Antibody Fv substitutions against RelE

The target is the addiction module toxin RelE from Mesotoga.

Target sequence: MSYRISFTRLSKRQHEKLDTTVKNRIDKSFRQLVDYYDGKARERPDVKSLSGKYNGLLRMRVGDYRIIFQIRGDEFVILVVQIVKRGDAYR

Starting Fv, numbered sequentially along each chain: VH: EVQLVQSGAEVKKPGESLKISCKGSGYDFTYYNIGWVRQMPGKGLEWMGIIYLGDDDTRYSPSFQGQVTISADKSITTAYLQWSSLKASDTAMYYCARVNDHGSFDYWGQGTLVTVSS VL: DIVMTQTPLSSPVTLGQPASISCRSSQSVLDEFDDYLLSWLQQRPGQPPRLLIYDATTRYSGVPDRFSGSGAGTDFTLKISRVEAEDVGVYYCMQALEEEYTFGGGTKVEIK

Modelled complex:
């Protein structure tokens, strides 16, 4: 079985609004994430378990963006919960 | 593999303009940001500003806002730092550096020495 | 902006002995995703800076294990467990939490 990327309603809108260059980079990172959870990747992606308000979720860092996601192992799904830009309040 | 190669040393007079370059190679240029860092002779590092190549935005340190222009030409994978009117106090080493996903500068150019004297 | 204060300004060290460099930020450099956006750079004489440590504690690829980073909140430390001749240079901490990235003033490590 192979993992697939799924989106919440919020993260789908966030993904659709990305500039093309950013979207391509993030989509490439999704393929790397799938390869990792499928057991096909050599390198561990930049993934970390979160606490606090995101407790039980994971984040992956891609440029200025943070991909907040959850692994649904029984369904072979990587559920993207949010796609957020780091430091947007400072720009 | 990943390289940032900067243009050569410059000797200039006050009031002259200057544009120095930083060419990135060995990676997807628009996937990463480029920051510029000044080091005055015998002094520490100063962040000047950054260009966000993914969305064509720039940000400047307050100390350098209005003093320099940061730009890029994505077709030749090159970032630029430029002055419209140099001052003697602009004499320094200038570095470009690539910003990684964790916000640190993982690759640095070799530096461009700019000397401004009358 | 976030002010980064480094101590000491100069650290003369006997070869093979440890060195410890402190960096204090004027406010926390912890982001909302539990990452400390604090890195350490090394600048050898006549060379550009190079990355040693990111995320306060993570050694960058190719950096010897005698370099270690620690700290949390506003107080961070770079340690060199056994100083070698090639470790001579100036060490900088840097924060990347705010888009106005700031450097510490630098700490010169030299052999006495």
């Amino acid at each position: 079985m192979s993992y697939r990327i799924s989106f919440t309603r919020l993260s789908k809108r966030q993904h659709e609004k990305l500039d093309t260059t950013v979207k391509n980079r993030i989509d490439k990172s999704f393929r790397q994430l799938v390869d990792y959870y499928d057991g096909k990747a050599r390198e561990r992606p930049d993934v970390k378990s979160l606490s606090g308000k995101y407790n039980g979720l994971l984040r992956m860092r891609v440029g200025d963006y943070r991909i907040i996601f959850q692994i649904r192992g029984d369904e072979f799904v990587i559920l993207v919960v949010q796609i957020v830009k780091r430091g947007d309040a400072y720009r | 593999e990943v390289q940032l190669v900067q243009s050569g040393a410059e000797v200039k007079k006050p009031g002259e303009s200057l544009k120095i370059s930083c060419k990135g190679s060995g990676y997807d240029f628009t996937y990463y940001n480029i920051g510029w860092v000044r080091q005055m002779p015998g002094k520490g590092l100063e962040w000047m500003g950054i260009i966000y190549l993914g969305d064509d935005d720039t940000r400047y340190s307050p100390s350098f806002q209005g003093q320099v222009t940061i730009s890029a030409d994505k077709s030749i994978t090159t970032a630029y730092l430029q002055w419209s009117s140099l001052k003697a106090s602009d004499t320094a080493m200038y570095y470009c550096a690539r910003v990684n996903d964790h916000g640190s500068f993982d690759y640095w150019g070799q530096g461009t020495l700019v000397t401004v004297s009358s | 902006d976030i002010v980064m204060t480094q101590t000491p300004l100069s650290s003369p060290v006997t070869l093979g002995q440890p060195a410890s460099i402190s960096c204090r930020s004027s406010q926390s450099v912890l982001d909302e995703f539990d990452d400390y956006l604090l890195s350490w750079l090394q600048q050898r004489p006549g060379q550009p800076p190079r990355l040693l440590i990111y995320d306060a504690t993570t050694r960058y690829s190719g950096v010897p294990d005698r370099f270690s980073g620690s700290g949390a909140g506003t107080d961070f430390t770079l340690k060199i467990s056994r100083v070698e001749a090639e470790d001579v240079g100036v060490y900088y901490c840097m924060q990347a939490l705010e888009e106005e990235y700031t450097f510490g003033g630098g700490t010169k490590v030299e052999i006495k």

All structures and binding outcomes here are computed, and none has been measured.

Trial 1 pairs heavy R59F and D101M. Heavy Arg59 hydrogen-bonds to the backbone of target Tyr90. Heavy Asp101, in CDR-H3, salt-bridges target Arg25, rests against Arg61 and Val62, and makes backbone-mediated hydrogen bonds with Gly63 and Arg66. What the pair produces is far weaker predicted binding, with no reliable bound structure. Losing the well-connected aspartate is a plausible cause, though neither substitution is isolated.

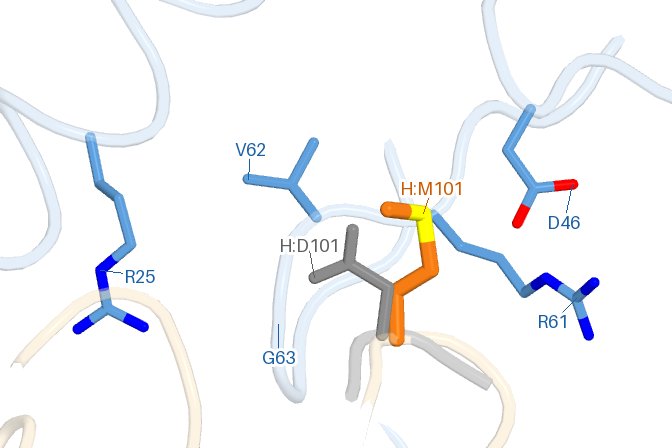
Heavy D101M, with the old side chain gray, the new one orange, and target Arg25, Arg61, Val62 and Gly63 blue. Each close-up shows one of several predicted models, with close polar atoms joined by dashes; only those that persist from model to model count as bonds in the text.

Trial 2 combines heavy D55N and H102D with light E98Q and E99L. Heavy Asp55 salt-bridges target Lys85 and Arg91 but lies near Asp19, and light Glu98 leans on target Tyr90. Heavy His102 and light Glu99 graze target Arg61 and Gly87, respectively. With these substitutions, affinity is expected to stay about the same. The salt bridges and Tyr90 contact go, while light Leu99 meets target Asp88 and Ala89. That packing and less repulsion from Asp19 may offset the losses.

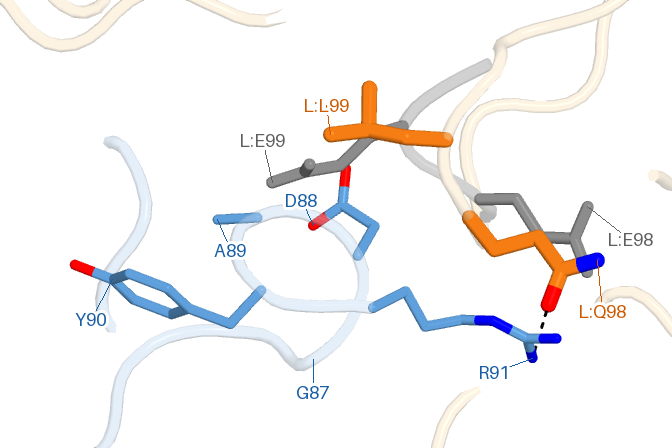
Light E99L and E98Q beside target Gly87 through Arg91.

Trial 3 makes heavy D57W in CDR-H2, where the aspartate salt-bridges target Arg91. Relative to the parent sequence, it is predicted to bind worse. Tryptophan lies against Arg91, apparently a poor exchange for the charge pair despite new hydrogen bonds elsewhere.

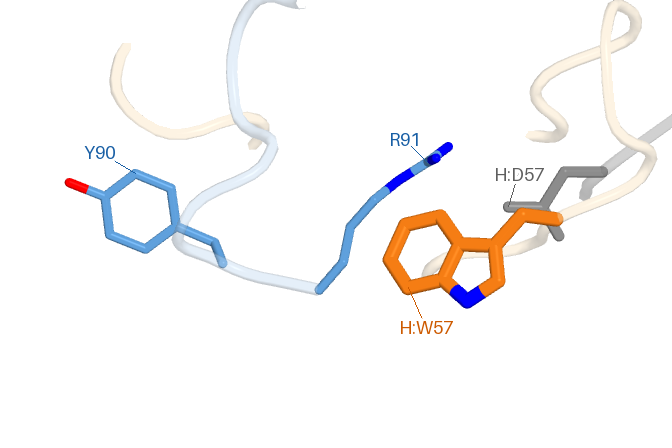
Heavy D57W with target Tyr90 and Arg91.

Trial 4 makes light L37Y in CDR-L1, where leucine rests on target Arg86. The substitution makes little difference to modelled binding. Tyrosine keeps that contact and hydrogen-bonds to target Arg66, while neighbouring contacts shift. The contacts do not explain why no gain follows.

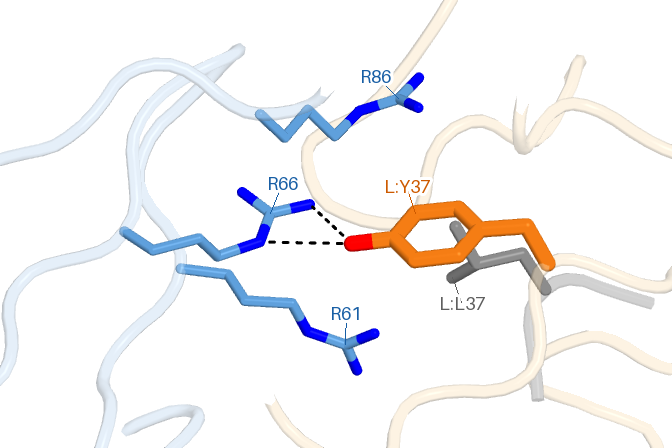
Light L37Y among target Arg61, Arg66 and Arg86.

Trial 5, still on the starting sequence, makes heavy G54H. This CDR-H2 glycine scarcely reaches target Asp19, Thr21 and Val22. Prediction places the variant above the parent sequence, and it is carried forward. Histidine hydrogen-bonds to Asp19 and fits against the other two. Filling this space seems to outweigh the loss of heavy Asp55's salt bridge to target Lys85.

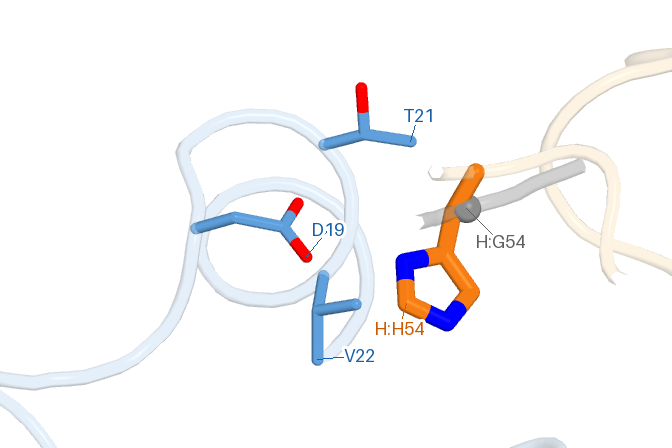
Heavy G54H with target Asp19, Thr21 and Val22.

Trial 6 makes heavy D57Y, again replacing a salt-bridge partner of target Arg91. What it produces is much weaker predicted binding, and no dependable complex emerges. Together with the tryptophan result, this suggests that aromatic bulk suits the position poorly.

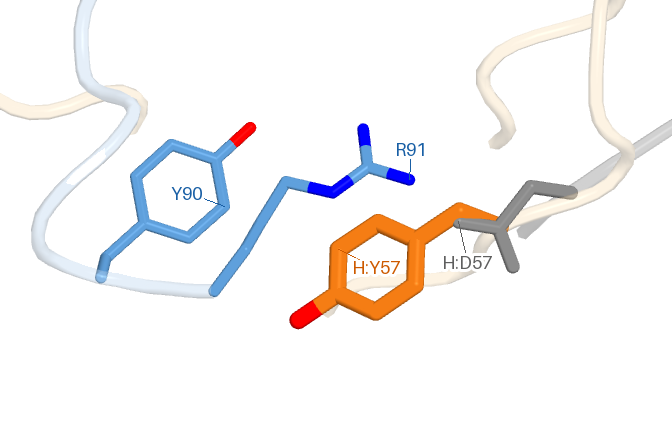
Heavy D57Y near target Tyr90 and Arg91.

Trial 7 makes light E99K in CDR-L3, where the glutamate now salt-bridges target Arg91. With this charge reversal, predicted affinity stays roughly put. Lysine gives up the bridge and sits near target Lys85, so charge here appears to matter little.

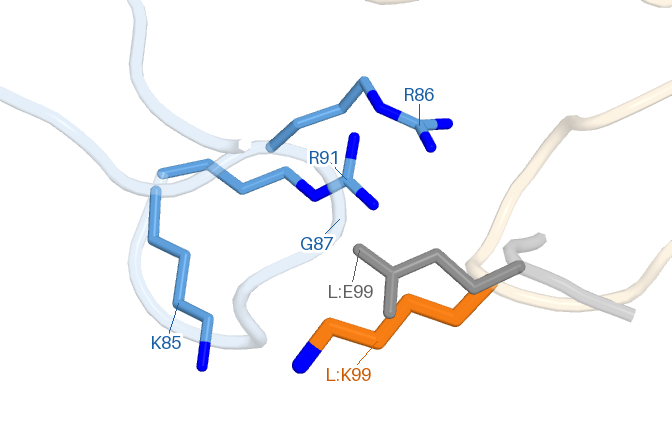
Light E99K with target Lys85, Arg86, Gly87 and Arg91.

Trial 8 pairs heavy Y52E and D57K. Heavy Tyr52 rests on target Asp64, and heavy Asp57 pairs with target Arg91. Relative to the parent sequence, the variant is predicted to bind better, and both substitutions are kept. Heavy Glu52 salt-bridges target Lys85 despite nearby Asp64, while heavy Lys57 finds no lasting partner. The new bridge may help, but credit cannot be divided. The Arg91 bridge seems dispensable in this setting.

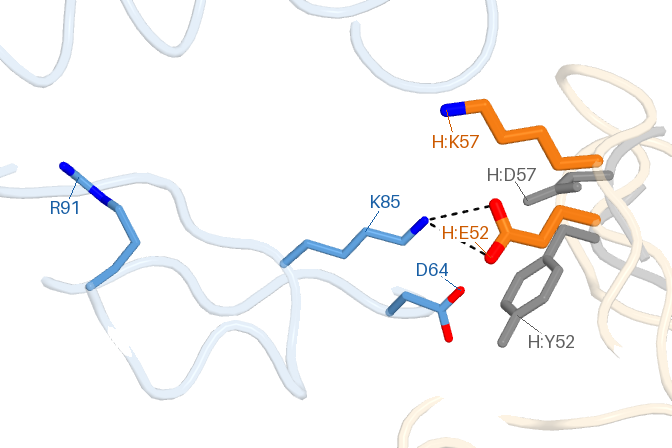
Heavy Y52E and D57K with target Asp64, Lys85 and Arg91.

Trial 9 pairs heavy D101L with light F33L. The aspartate holds its network around target Arg25, and the phenylalanine nestles among target Tyr54, Arg66, Ile68 and Val84. The pair is predicted to impair binding severely, leaving the binding mode unresolved. Leucine presumably replaces neither the charge of one nor the broad ring of the other.

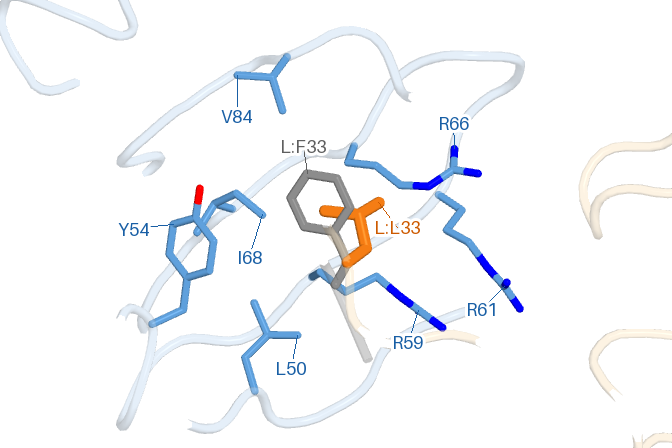
Light F33L, overlaid on the earlier design's pose, with target Tyr54, Arg66, Ile68 and Val84.

Trial 10 pairs heavy D101N, at the partner of target Arg25, with light D35Y. Light Asp35 salt-bridges target Lys48, Arg59 and Arg61. Computation places the pair far below the parent sequence, without a trustworthy structure. Asparagine preserves size but not charge, so removing two acids from this basic surface is the likely problem.

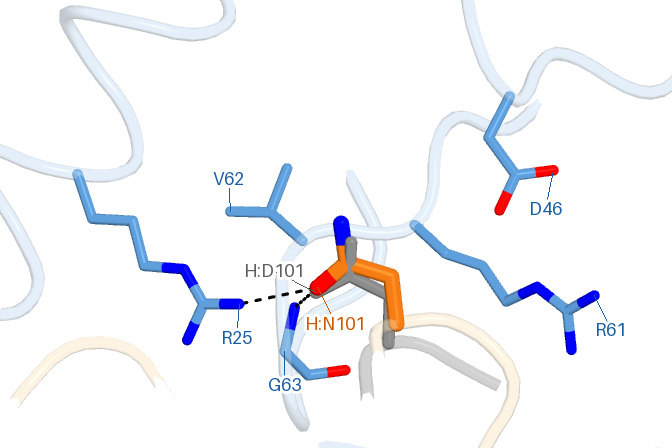
Heavy D101N with target Arg25, Arg61, Val62 and Gly63.

Trial 11 combines heavy D55R, D101E and H102D with light E32F. Heavy Asp55 lies near target Asp19, heavy Asp101 bridges to target Arg25, heavy His102 skims target Arg61, and light Glu32 brushes target Tyr54 and Ala89. What the set produces is far weaker computed binding. Heavy Glu101 loses the bridge and approaches target Asp46, heavy Arg55 meets like-charged target Lys85, and CDR-H1 loses contacts with Arg25. These changes probably outweigh light Phe32's new packing on target Tyr54 and Ala89.

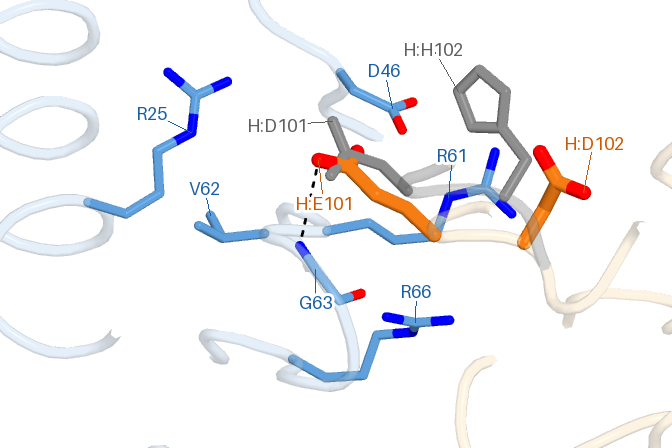
Heavy D101E and H102D with target Arg25, Asp46, Arg61 and Arg66.

Trial 12 combines heavy Y31F and E52I with light F33I and A96D. Heavy Tyr31 contacts target Thr21, Arg25 and Lys28, and heavy Glu52 pairs with target Lys85. Light Phe33 occupies the patch around target Tyr54, and light Ala96's backbone hydrogen-bonds to target Arg86. With this set, affinity is expected to decrease. Light Asp96 gains a salt bridge to Arg86, but heavy Phe31 loses the Lys28 hydrogen bond, heavy Ile52 makes little contact, and light Ile33 shifts toward target Tyr90. Heavy Asp101 also loses its bridge, so the cost may be spread widely.

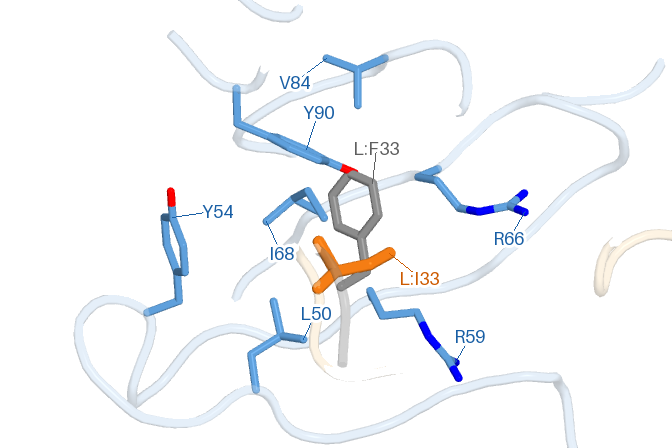
Light F33I with target Tyr54, Arg59, Arg66, Ile68 and Tyr90.

Trial 13 combines heavy Y31D and Y32W with light E32I and D55E. Both tyrosines lie against target Arg25, light Glu32 is peripheral, and light Asp55 salt-bridges target Arg61. Relative to the parent sequence, the variant is predicted to bind far worse. Its placement is too uncertain to read contacts, though disturbed packing around Arg25 could contribute.

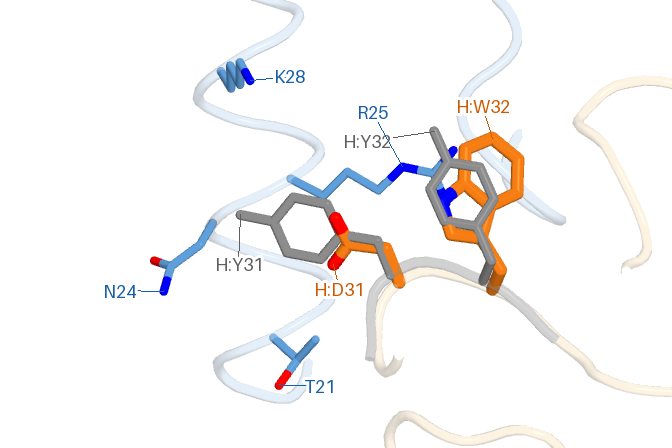
Heavy Y31D and Y32W with target Thr21, Asn24, Arg25 and Lys28.

Trial 14 combines heavy T30A, Y31W and H102N with light L37Y. Heavy Tyr31 lies along the target helix from Thr21 to Lys28. The other three residues only graze target Thr21, Arg61 and Arg86, respectively. The set improves predicted binding and is carried forward whole. Heavy Trp31 covers target Arg25 and Lys28, plausibly because a broad ring suits long cationic side chains. Light Tyr37 again hydrogen-bonds to target Arg66, but it was neutral alone earlier, and the gain cannot be assigned to one substitution.

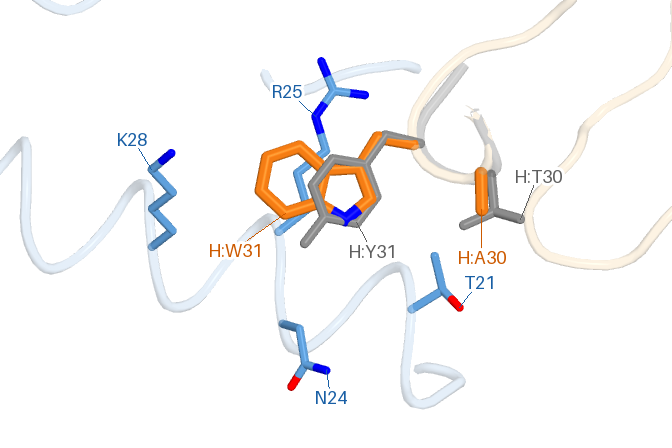
Heavy Y31W and T30A with target Thr21, Asn24, Arg25 and Lys28.

Trial 15 makes light Y37R, replacing the tyrosine that touches target Arg66 and Arg86. Prediction places it far below the parent sequence. Arginine still contacts Arg86 but brings positive charge close to it and to target Arg61 and Arg66. Repulsion is the likely cause, and heavy Trp31 also shifts away from target Lys28.

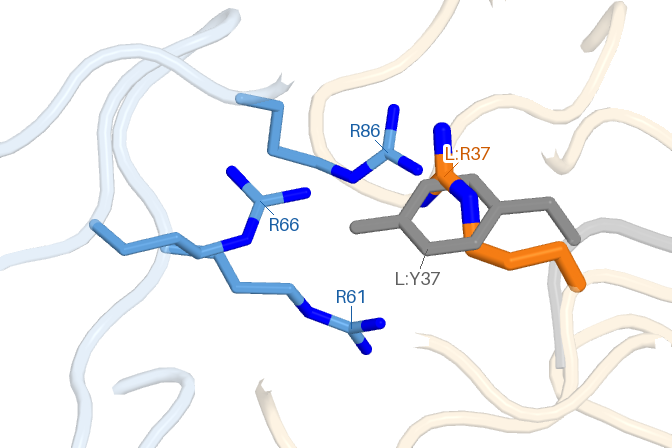
Light Y37R among target Arg61, Arg66 and Arg86.

Trial 16 combines heavy D101I with light F33L, Y37Q and L97K. The first three residues all engage target Arg66, among other partners, while light Leu97 brushes target Arg86 and Tyr90. What the set produces is much weaker predicted binding, with no credible complex. Stripping charge and aromatic packing together probably undermines the centre of the interface.

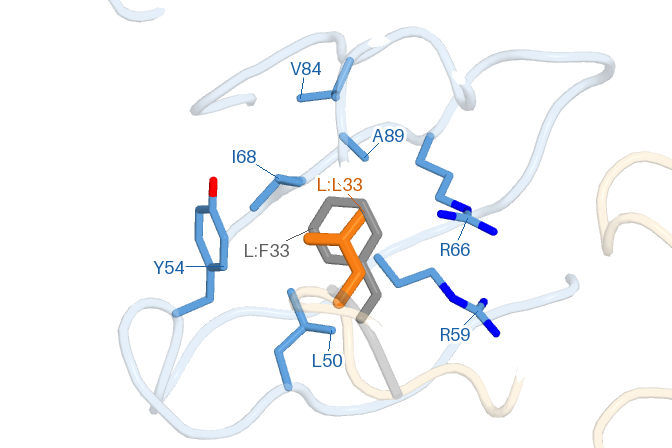
Light F33L with target Leu50, Tyr54, Arg66 and Ile68.

The best design comes from trial 14 and is predicted to bind far better than the start, with a confidently modelled interface. It carries heavy T30A, Y31W, Y52E, G54H, D57K and H102N, plus light L37Y.

Final sequence: VH: EVQLVQSGAEVKKPGESLKISCKGSGYDFAWYNIGWVRQMPGKGLEWMGIIELHDDKTRYSPSFQGQVTISADKSITTAYLQWSSLKASDTAMYYCARVNDNGSFDYWGQGTLVTVSS VL: DIVMTQTPLSSPVTLGQPASISCRSSQSVLDEFDDYYLSWLQQRPGQPPRLLIYDATTRYSGVPDRFSGSGAGTDFTLKISRVEAEDVGVYYCMQALEEEYTFGGGTKVEIK

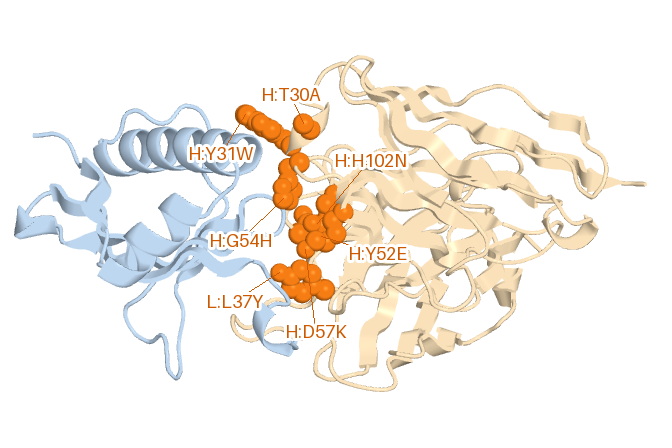
The final complex, with the target pale blue, the binder pale orange and side chains that differ from the start as orange spheres.

The predictions favor well-placed acids against this basic surface: heavy Asp101 for target Arg25, light Asp35 for target Lys48, Arg59 and Arg61, light Asp55 for target Arg61, and heavy Glu52 for target Lys85. Around these they favor rings: heavy His54 beside target Asp19, heavy Trp31 and Tyr32 on target Arg25, light Phe33 on target Leu50, Tyr54 and Ile68, and light Tyr37, though leucine also serves there. Only heavy His54 shows a benefit in isolation, while light position 99 appears tolerant.

They disfavor large aromatics at heavy 57 and positive charge at light 37. Every variant replacing heavy Asp101, even with glutamate, or making light Phe33 aliphatic also fares worse, although always alongside other substitutions.